# Mutating a nanobody against a Cupriavidus HPr protein

The target is an HPr family phosphocarrier protein from Cupriavidus.

Target sequence: MSSPHGLQGRRATRLTTTASQFECSIQLSSNDCAADAKNVSEVMRLSARAGLRLRIQASGADESVALRVICALLTD

Starting nanobody, numbered sequentially rather than by an antibody scheme: QLQLVESGGGLVQAGGSLRLSCTASGSIGDAGWFRQGPGKEREFVAYIRKSDGRTYYADSVKGRFTISRDNAKNTLYLQMNSLKSEDTAVYYCAADDPESRLLDVWGKGTRVTVSS

Structure prediction before any mutation:
Amino acid sequence: MSSPHGLQGRRATRLTTTASQFECSIQLSSNDCAADAKNVSEVMRLSARAGLRLRIQASGADESVALRVICALLTD
Amino acid sequence: QLQLVESGGGLVQAGGSLRLSCTASGSIGDAGWFRQGPGKEREFVAYIRKSDGRTYYADSVKGRFTISRDNAKNTLYLQMNSLKSEDTAVYYCAADDPESRLLDVWGKGTRVTVSS
């Protein structure tokens, strides 16, 4: 996955707004830090503390579509 | 291997409409459209789930764009209405290959330019 360092400001808001369209739960994680992809404050906090790699986990009825969409937003 | 070819792009005036097509060489799974404007990050546009036809849209295009699919023709469509200059981008279709599992297949893109 791409680096989380670009998840600030408008990019973080775009990610959380997009993630909120899905019914499934979506978690972003890096090293010891994790964030609910639907919570902008958690996403920005993750961006400030994250390592080089970002993992995406989704669980729910629309998890496959959510992973595809969120992954595309993160890879630039 | 599964191949995707986009078409229908072009130059259009603001307020106008375009219909993009994405023709696949075989059956496709969940599929959607993304776009990338000059010097900008890639942006999710719309997605359609194969199992039930549920659609998903970026907020910036809701109410203006409509995604649909024709399984008999292995074709994905994006109807774009009320186009704005900020819709200017290269539009890419992407789809899951049901035989390859876990692989995203992408087309080469079709350019849409919206002039004022």
């Amino acid at each position: 996955m791409s680096s989380p360092h670009g998840l600030q400001g408008r990019r973080a808001t775009r990610l959380t707004t997009t993630a909120s369209q899905f019914e499934c739960s979506i978690q972003l994680s890096s090293n010891d830090c994790a964030a609910d992809a639907k919570n902008v404050s958690e996403v920005m906090r993750l961006s400030a503390r994250a390592g080089l790699r970002l993992r995406i986990q989704a669980s729910g009825a629309d998890e496959s579509v959510a992973l595809r969409v969120i992954c595309a937003l993160l890879t630039d | 291997q599964l191949q995707l070819v986009e078409s229908g792009g072009g130059l259009v005036q603001a307020g106008g409409s375009l219909r993009l097509s994405c023709t696949a060489s075989g059956s496709i799974g969940d599929a959607g459209w993304f776009r990338q404007g000059p010097g900008k990050e890639r942006e999710f546009v719309a997605y359609i789930r194969k199992s039930d036809g549920r659609t998903y849209y970026a907020d910036s295009v809701k109410g203006r764009f409509t995604i649909s699919r024709d399984n008999a023709k292995n074709t994905l469509y994006l109807q774009m209405n009320s186009l704005k200059s900020e819709d200017t981008a290269v539009y890419y279709c992407a789809a899951d290959d049901p035989e390859s599992r876990l692989l995203d297949v992408w087309g080469k893109g079709t350019r849409v330019t919206v002039s004022s």

All structures and binding outcomes here are computed, not measured.

1. The first design is Y56V/D96R, which trims a tyrosine just after CDR2 and reverses a charge early in CDR3. The starting nanobody, our initial template, has no reliable placement on the target, so neither residue has known partners. With Y56V/D96R introduced, predicted affinity falls. The variant cannot be placed reliably either, leaving no structural explanation.

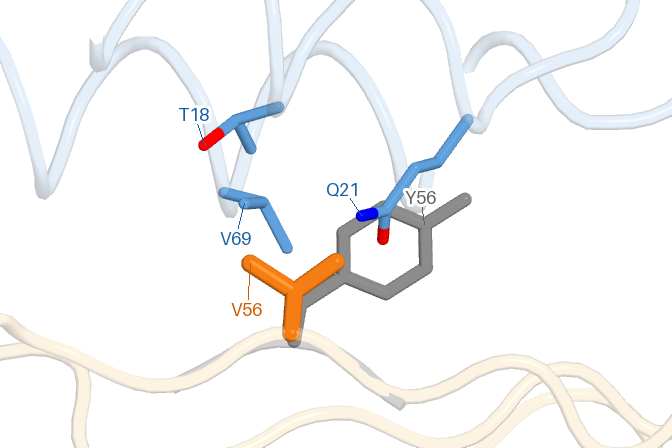
Y56V near target T18, Q21 and V69, with the old binder laid onto the new pose, the old side chain gray, the new one orange and target residues blue. Each close-up shows one of several predicted models, with close polar atoms joined by dashes; the text follows the consensus of the predictions, so the two can differ.

2. D30M replaces an aspartate in CDR1, again without assignable contacts, with a flexible hydrophobic side chain. In this variant, modelled recognition of the target is poorer than in the template. The binding mode is still unresolved, and the starting sequence stays.

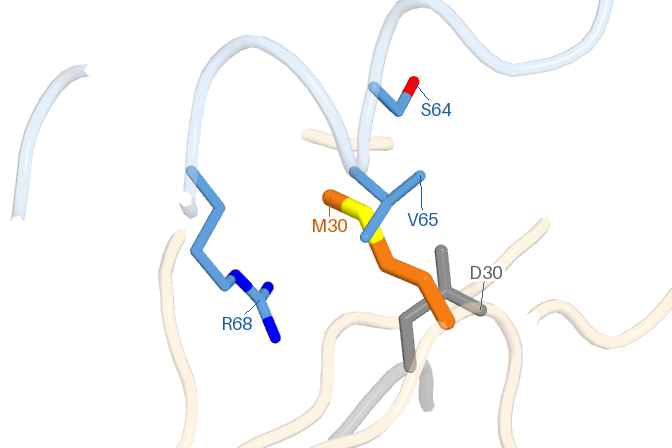
D30M with target S64, V65 and R68.

3. R49L/D96E exchanges a CDR2 arginine for leucine and lengthens the CDR3 aspartate by a methylene. Neither old residue has a defined partner. The binder ends up binding far better in the prediction, and this becomes the template. A credible complex now appears, with binder L49 grazing target V65 and binder E96 forming a salt bridge to target R68. Leucine plausibly suits the valine better than a charged group does, and glutamate offers extra reach, but this design cannot apportion the gain.

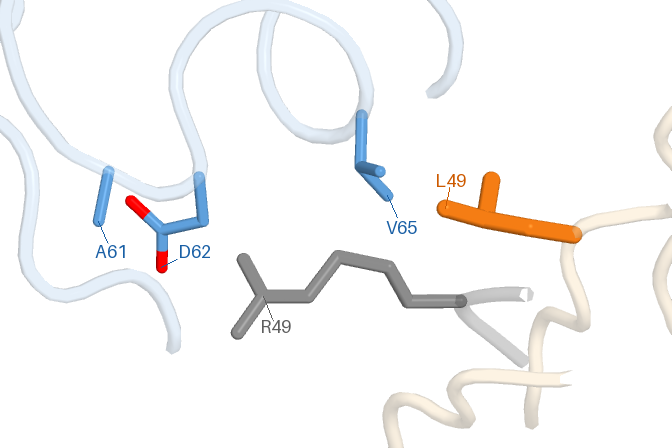
R49L with target A61, D62 and V65.

4. Y47T/E96T puts threonine at two interface positions. Binder Y47, on the strand entering CDR2, rests against V65 and V69 of a target helix, while E96 pairs with target R68. Applied to this binder, the pair is predicted to be highly detrimental to binding. No dependable pose survives. Threonine has neither the ring's surface nor the carboxylate's charge, and either loss could be responsible.

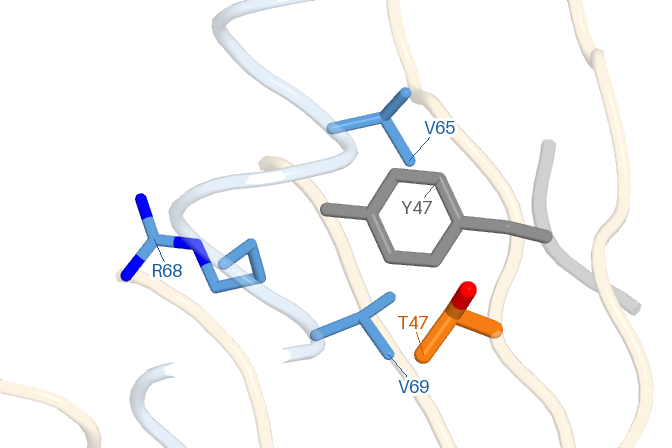
Y47T with target V65, R68 and V69.

5. L102E introduces an acid in CDR3, at a leucine with no persistent target contact. With L102E in place, computed affinity falls. The glutamate finds no partner either. Elsewhere, binder F44, Y56 and E96 gain packing against target T18, F22 and R68, respectively, but binder G39 and E41 let go of target R10, and E41 stops packing against target R14. The loosening at those arginines may outweigh the gains.

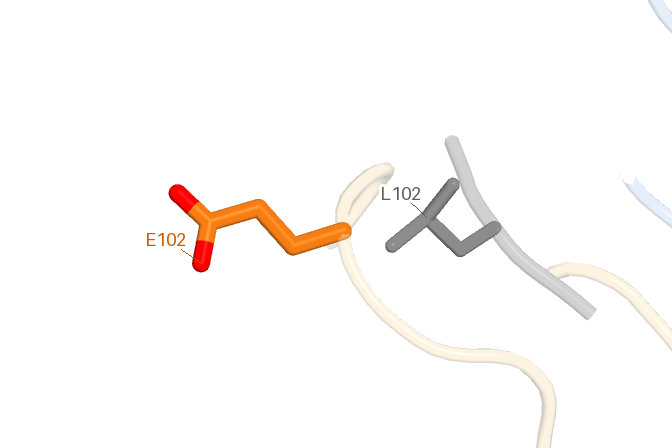
L102E, with the old binder laid onto the new pose and no target residue near enough to draw.

6. D30Q substitutes a neutral amide for the CDR1 aspartate, which in this template forms a salt bridge with target R68. In the D30Q variant, predicted recognition is poorer than in the template. Glutamine only brushes target S64 and R68. Binder L103 also leaves target R68 and A72, and binder E41 loses its bridge to target R10. New packing elsewhere, including binder D59 against target Q21, apparently does not compensate for the missing charge pairs.

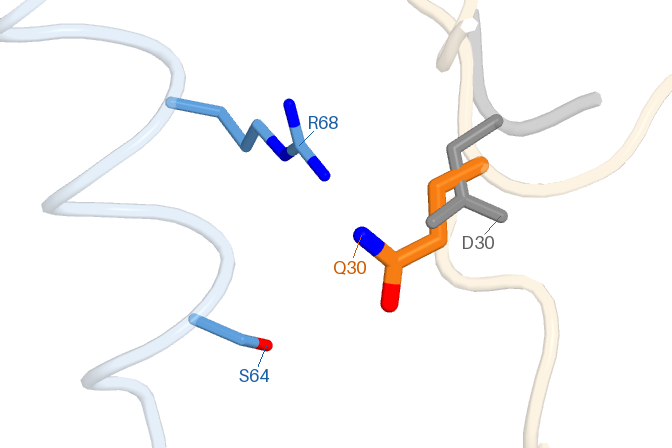
D30Q with target S64 and R68.

7. Y47F/Y56V removes the hydroxyl from the tyrosine lying over target V65 and V69, and the whole ring from the one against target D62 and V65. As for binding, the nanobody is expected to end up much worse, and it can no longer be positioned with confidence. Y56V is chemically the more drastic change, but it is never tested alone, so the Y47 hydroxyl may matter too.

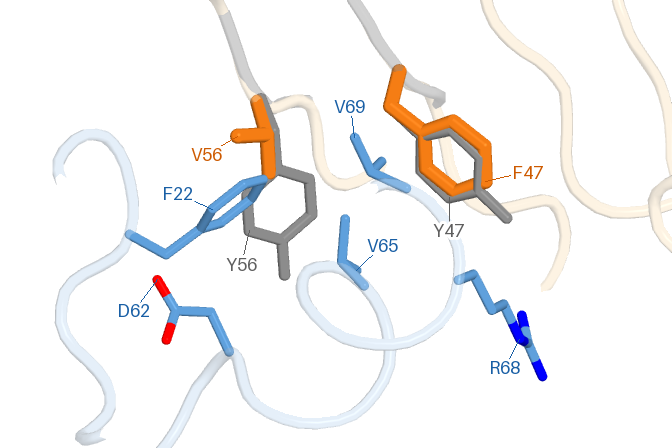
Y47F and Y56V laid onto the earlier design's pose, with target F22, D62, V65, R68 and V69.

8. D30E/Y47W/Y56L lengthens the acid paired with target R68 and replaces both tyrosines around target V65, one with a larger ring and one with an aliphatic group. Together, the mutations are predicted to be strongly detrimental. The pose again becomes uncertain. My reading is that the tyrosines provide a shape that hydrophobicity alone cannot replace, although D30E confounds the comparison.

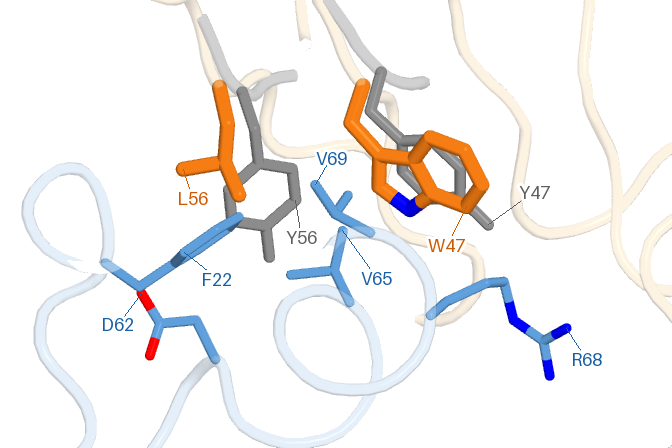
Y47W and Y56L with target F22, D62, V65, R68 and V69.

9. R54S/L103I shortens a CDR2 arginine that has no stable target contact and alters the CDR3 leucine lying against target R68 and A72. With both introduced, modelled affinity drops. Neither new residue holds a contact, although binder R42 gains a salt bridge to target D76 and binder F44 meets target T18. Moving the branch to the beta carbon probably spoils the fit at 103, but a cost from R54S cannot be excluded.

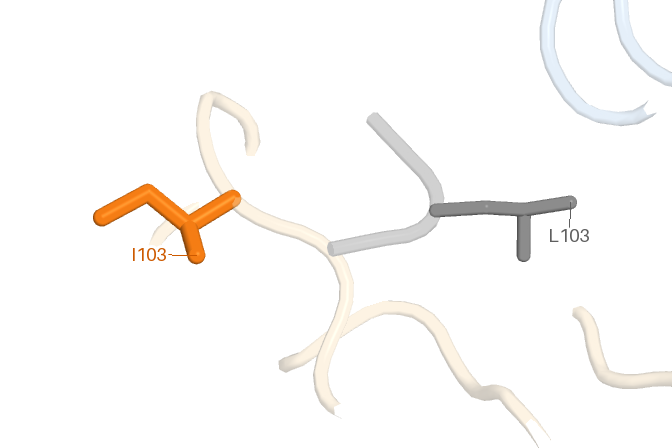
L103I, with the old binder laid onto the new pose and no target residue within drawing range.

10. R101S removes a CDR3 arginine whose positive charge sits close to that of target R68. In this variant, computed recognition is poorer than in the template. Serine makes no lasting contact, and relief of the repulsion ought to help, so the local chemistry does not explain the result. The cost may be indirect, since binder L103 comes away from target R68 and A72, and the bridge from binder E41 to target R10 opens.

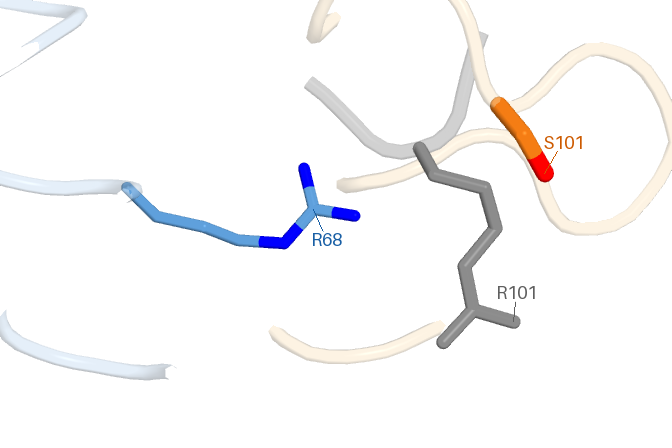
R101S with target R68.

11. D30T/L49F/R54Y replaces the aspartate bridging to target R68, enlarges the leucine at the edge of target V65, and makes the noncontacting R54 aromatic. The binder ends up with far worse predicted binding and no trustworthy orientation on the target. A lost salt bridge and crowding at 49 are both plausible causes, and they cannot be separated here.

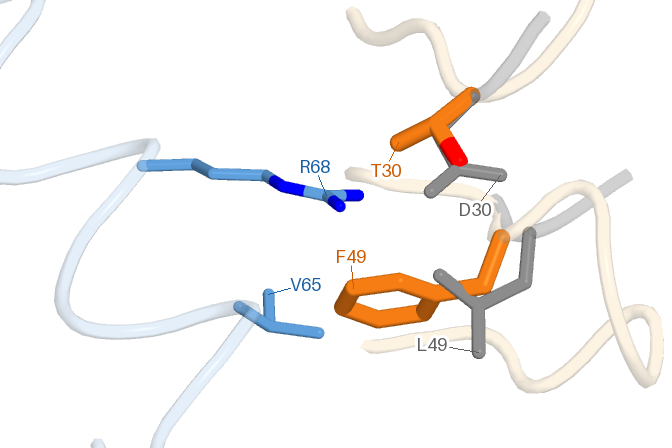
L49F and D30T laid onto the earlier design's pose, with target V65 and R68.

12. R54K exchanges one basic residue for another at a CDR2 position with no regular partner on the target. Applied to this binder, it is predicted to be roughly neutral, and the template keeps its arginine. Lysine does not engage the target either, and the other contacts are unchanged, as one would expect for a conservative mutation outside the interface.

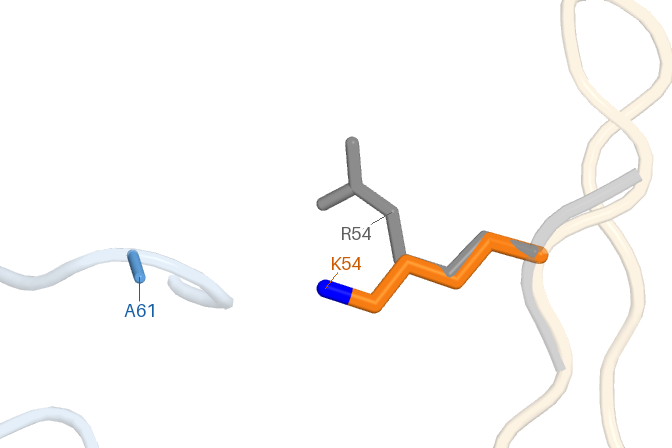
R54K with target A61.

13. G29L adds a side chain to a CDR1 glycine that makes no sustained contact with the target. With G29L introduced, predicted affinity rises, and this design becomes the template. The leucine has no target partner of its own, but binder E96 now packs against target R68 as well as pairing with its charge. The effect looks indirect: replacing a flexible glycine may restrict CDR1 and help settle the neighboring CDR3.

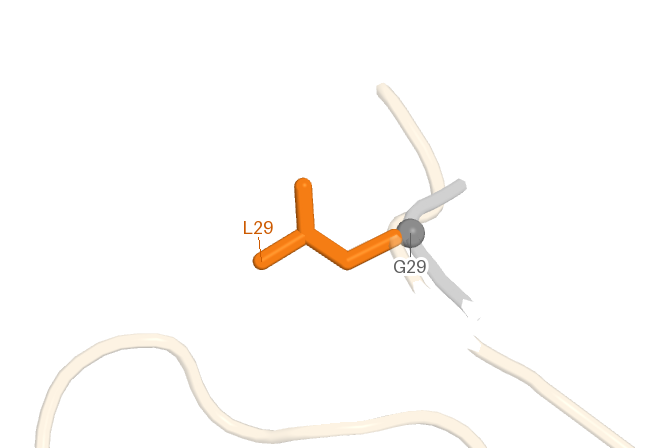
G29L, with no target residue close enough to show.

14. E96M/S100T/L102E changes three CDR3 residues. E96 lies along target R68 and bridges to it, S100 has no consistent contact, and L102 now touches target C71. In this variant, modelled recognition improves over the template, and all three mutations are carried forward. M96 keeps the packing against R68, E102 takes over the salt bridge, and T100 stays unengaged. Binder D30 loses its bridge to that arginine, but binder R101 no longer sits close to it. Binder Y47 gains packing with target R68 and V69, and binder R42 with target L73. L102E alone was unfavorable on an earlier template, so its value probably depends on context, perhaps on having no competing acid at 96.

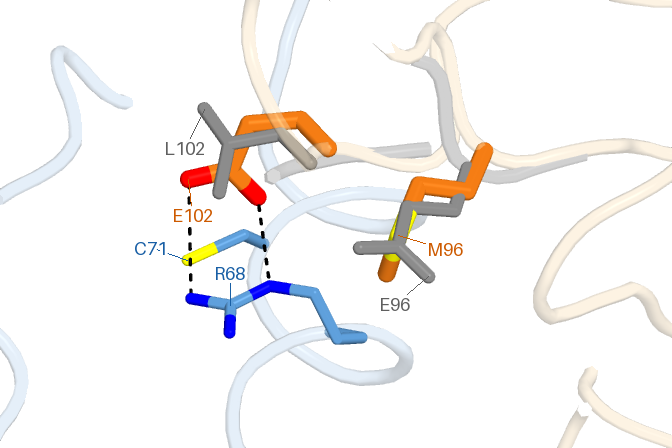
E96M and L102E with target R68 and C71.

15. L49T/M96L/L103R alters three hydrophobic contacts: L49 with target V65, M96 with target R68, and L103 with target R68 and A72. The binder ends up binding far worse in the model. L96 still lies against R68, but T49 only skims V65 and R103 hardly reaches R68. Binder E41 also loses its bridges to target R10 and R14, though binder E43 and D104 form new ones to target R14 and R68. Reduced nonpolar packing and a positive charge beside R68 are the likely liabilities.

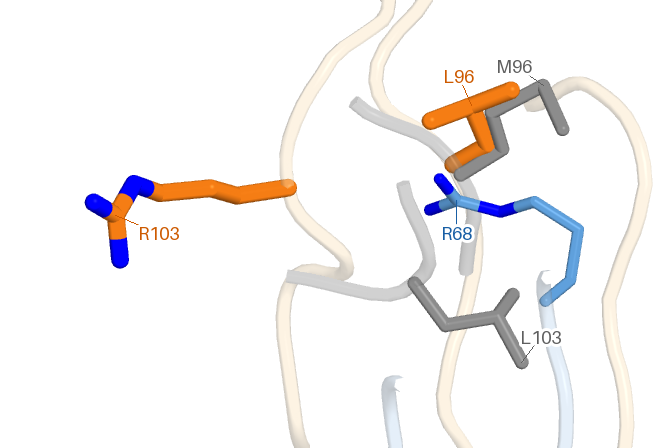
L103R and M96L with target R68, the old binder laid onto the new pose.

16. I28L/M96E swaps a noncontacting CDR1 isoleucine for its isomer and restores glutamate where methionine rests against target R68. Applied to this template, the pair is predicted to be very detrimental. L28 remains out of contact, while binder E96 and D30 both regain salt bridges to R68. However, binder R101 again approaches that arginine and Y47 leaves it, and packing is lost at target R10 and L73. With E102 present, another acid may disturb a better packed arrangement, though I28L could contribute.

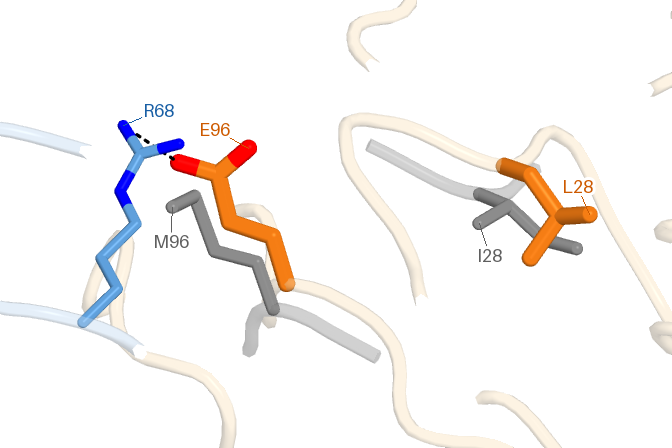
M96E and I28L with target R68.

17. L49R returns the original arginine to CDR2, in place of the leucine seated against target V65. With L49R introduced, computed affinity falls sharply. Arginine makes only glancing contact with target A61 and V65. Target R68 loses binder E102 and Y47 while regaining binder D30, and binder E41 stops packing against target R10. This single mutation isolates position 49, and suggests that a compact nonpolar group on V65 helps hold the wider interface in register.

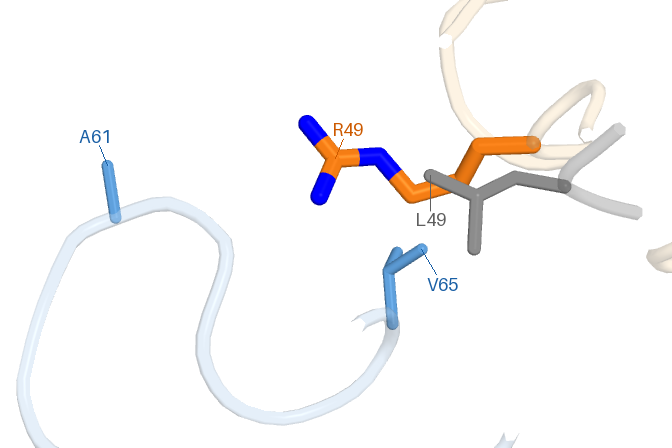
L49R with target A61 and V65.

The best design is number 14, which carries G29L/R49L/D96M/S100T/L102E relative to the start. It is predicted to bind far better than the starting nanobody, with a confidently modelled interface.

Final sequence: QLQLVESGGGLVQAGGSLRLSCTASGSILDAGWFRQGPGKEREFVAYILKSDGRTYYADSVKGRFTISRDNAKNTLYLQMNSLKSEDTAVYYCAAMDPETRELDVWGKGTRVTVSS

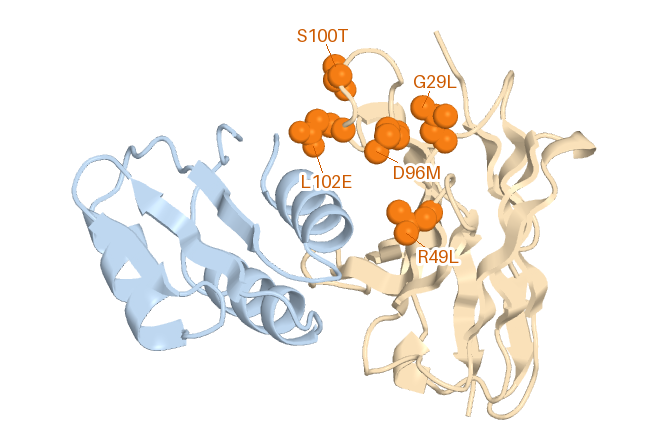
The whole final complex, with the target pale blue, the binder pale orange and side chains that differ from the start as orange spheres.

The predictions favor a binder that covers the nonpolar face of the target helix bearing V65, V69, A72 and L73. Leucine at binder position 49 has the clearest support. Tyrosines at 47 and 56 and leucine at 103 also appear worth keeping, though they were only changed alongside other residues. Binder F34 and F44, never mutated, complete this surface.

Around target R68, the favored arrangement combines packing from binder M96, Y47 and L103 with a salt bridge from E102. At the target's other basic patch, framework residue E41 of the binder pairs with R10, R11 and R14. Backbone hydrogen bonds link binder G39, R42 and D59 to target R10, R14 and Q21, respectively. Away from direct contact, leucine is preferred to glycine at binder position 29.

The models argue against arginine at binder position 49 and, less directly, against replacing the two tyrosines, putting isoleucine or arginine at 103, or restoring an acid at 96 alongside E102. Binder D30 and R101 are best left alone, since single mutations at each lowered predicted binding in earlier templates. Above all, the predictions do not favor extra salt bridges when they come at the expense of packing on the helix.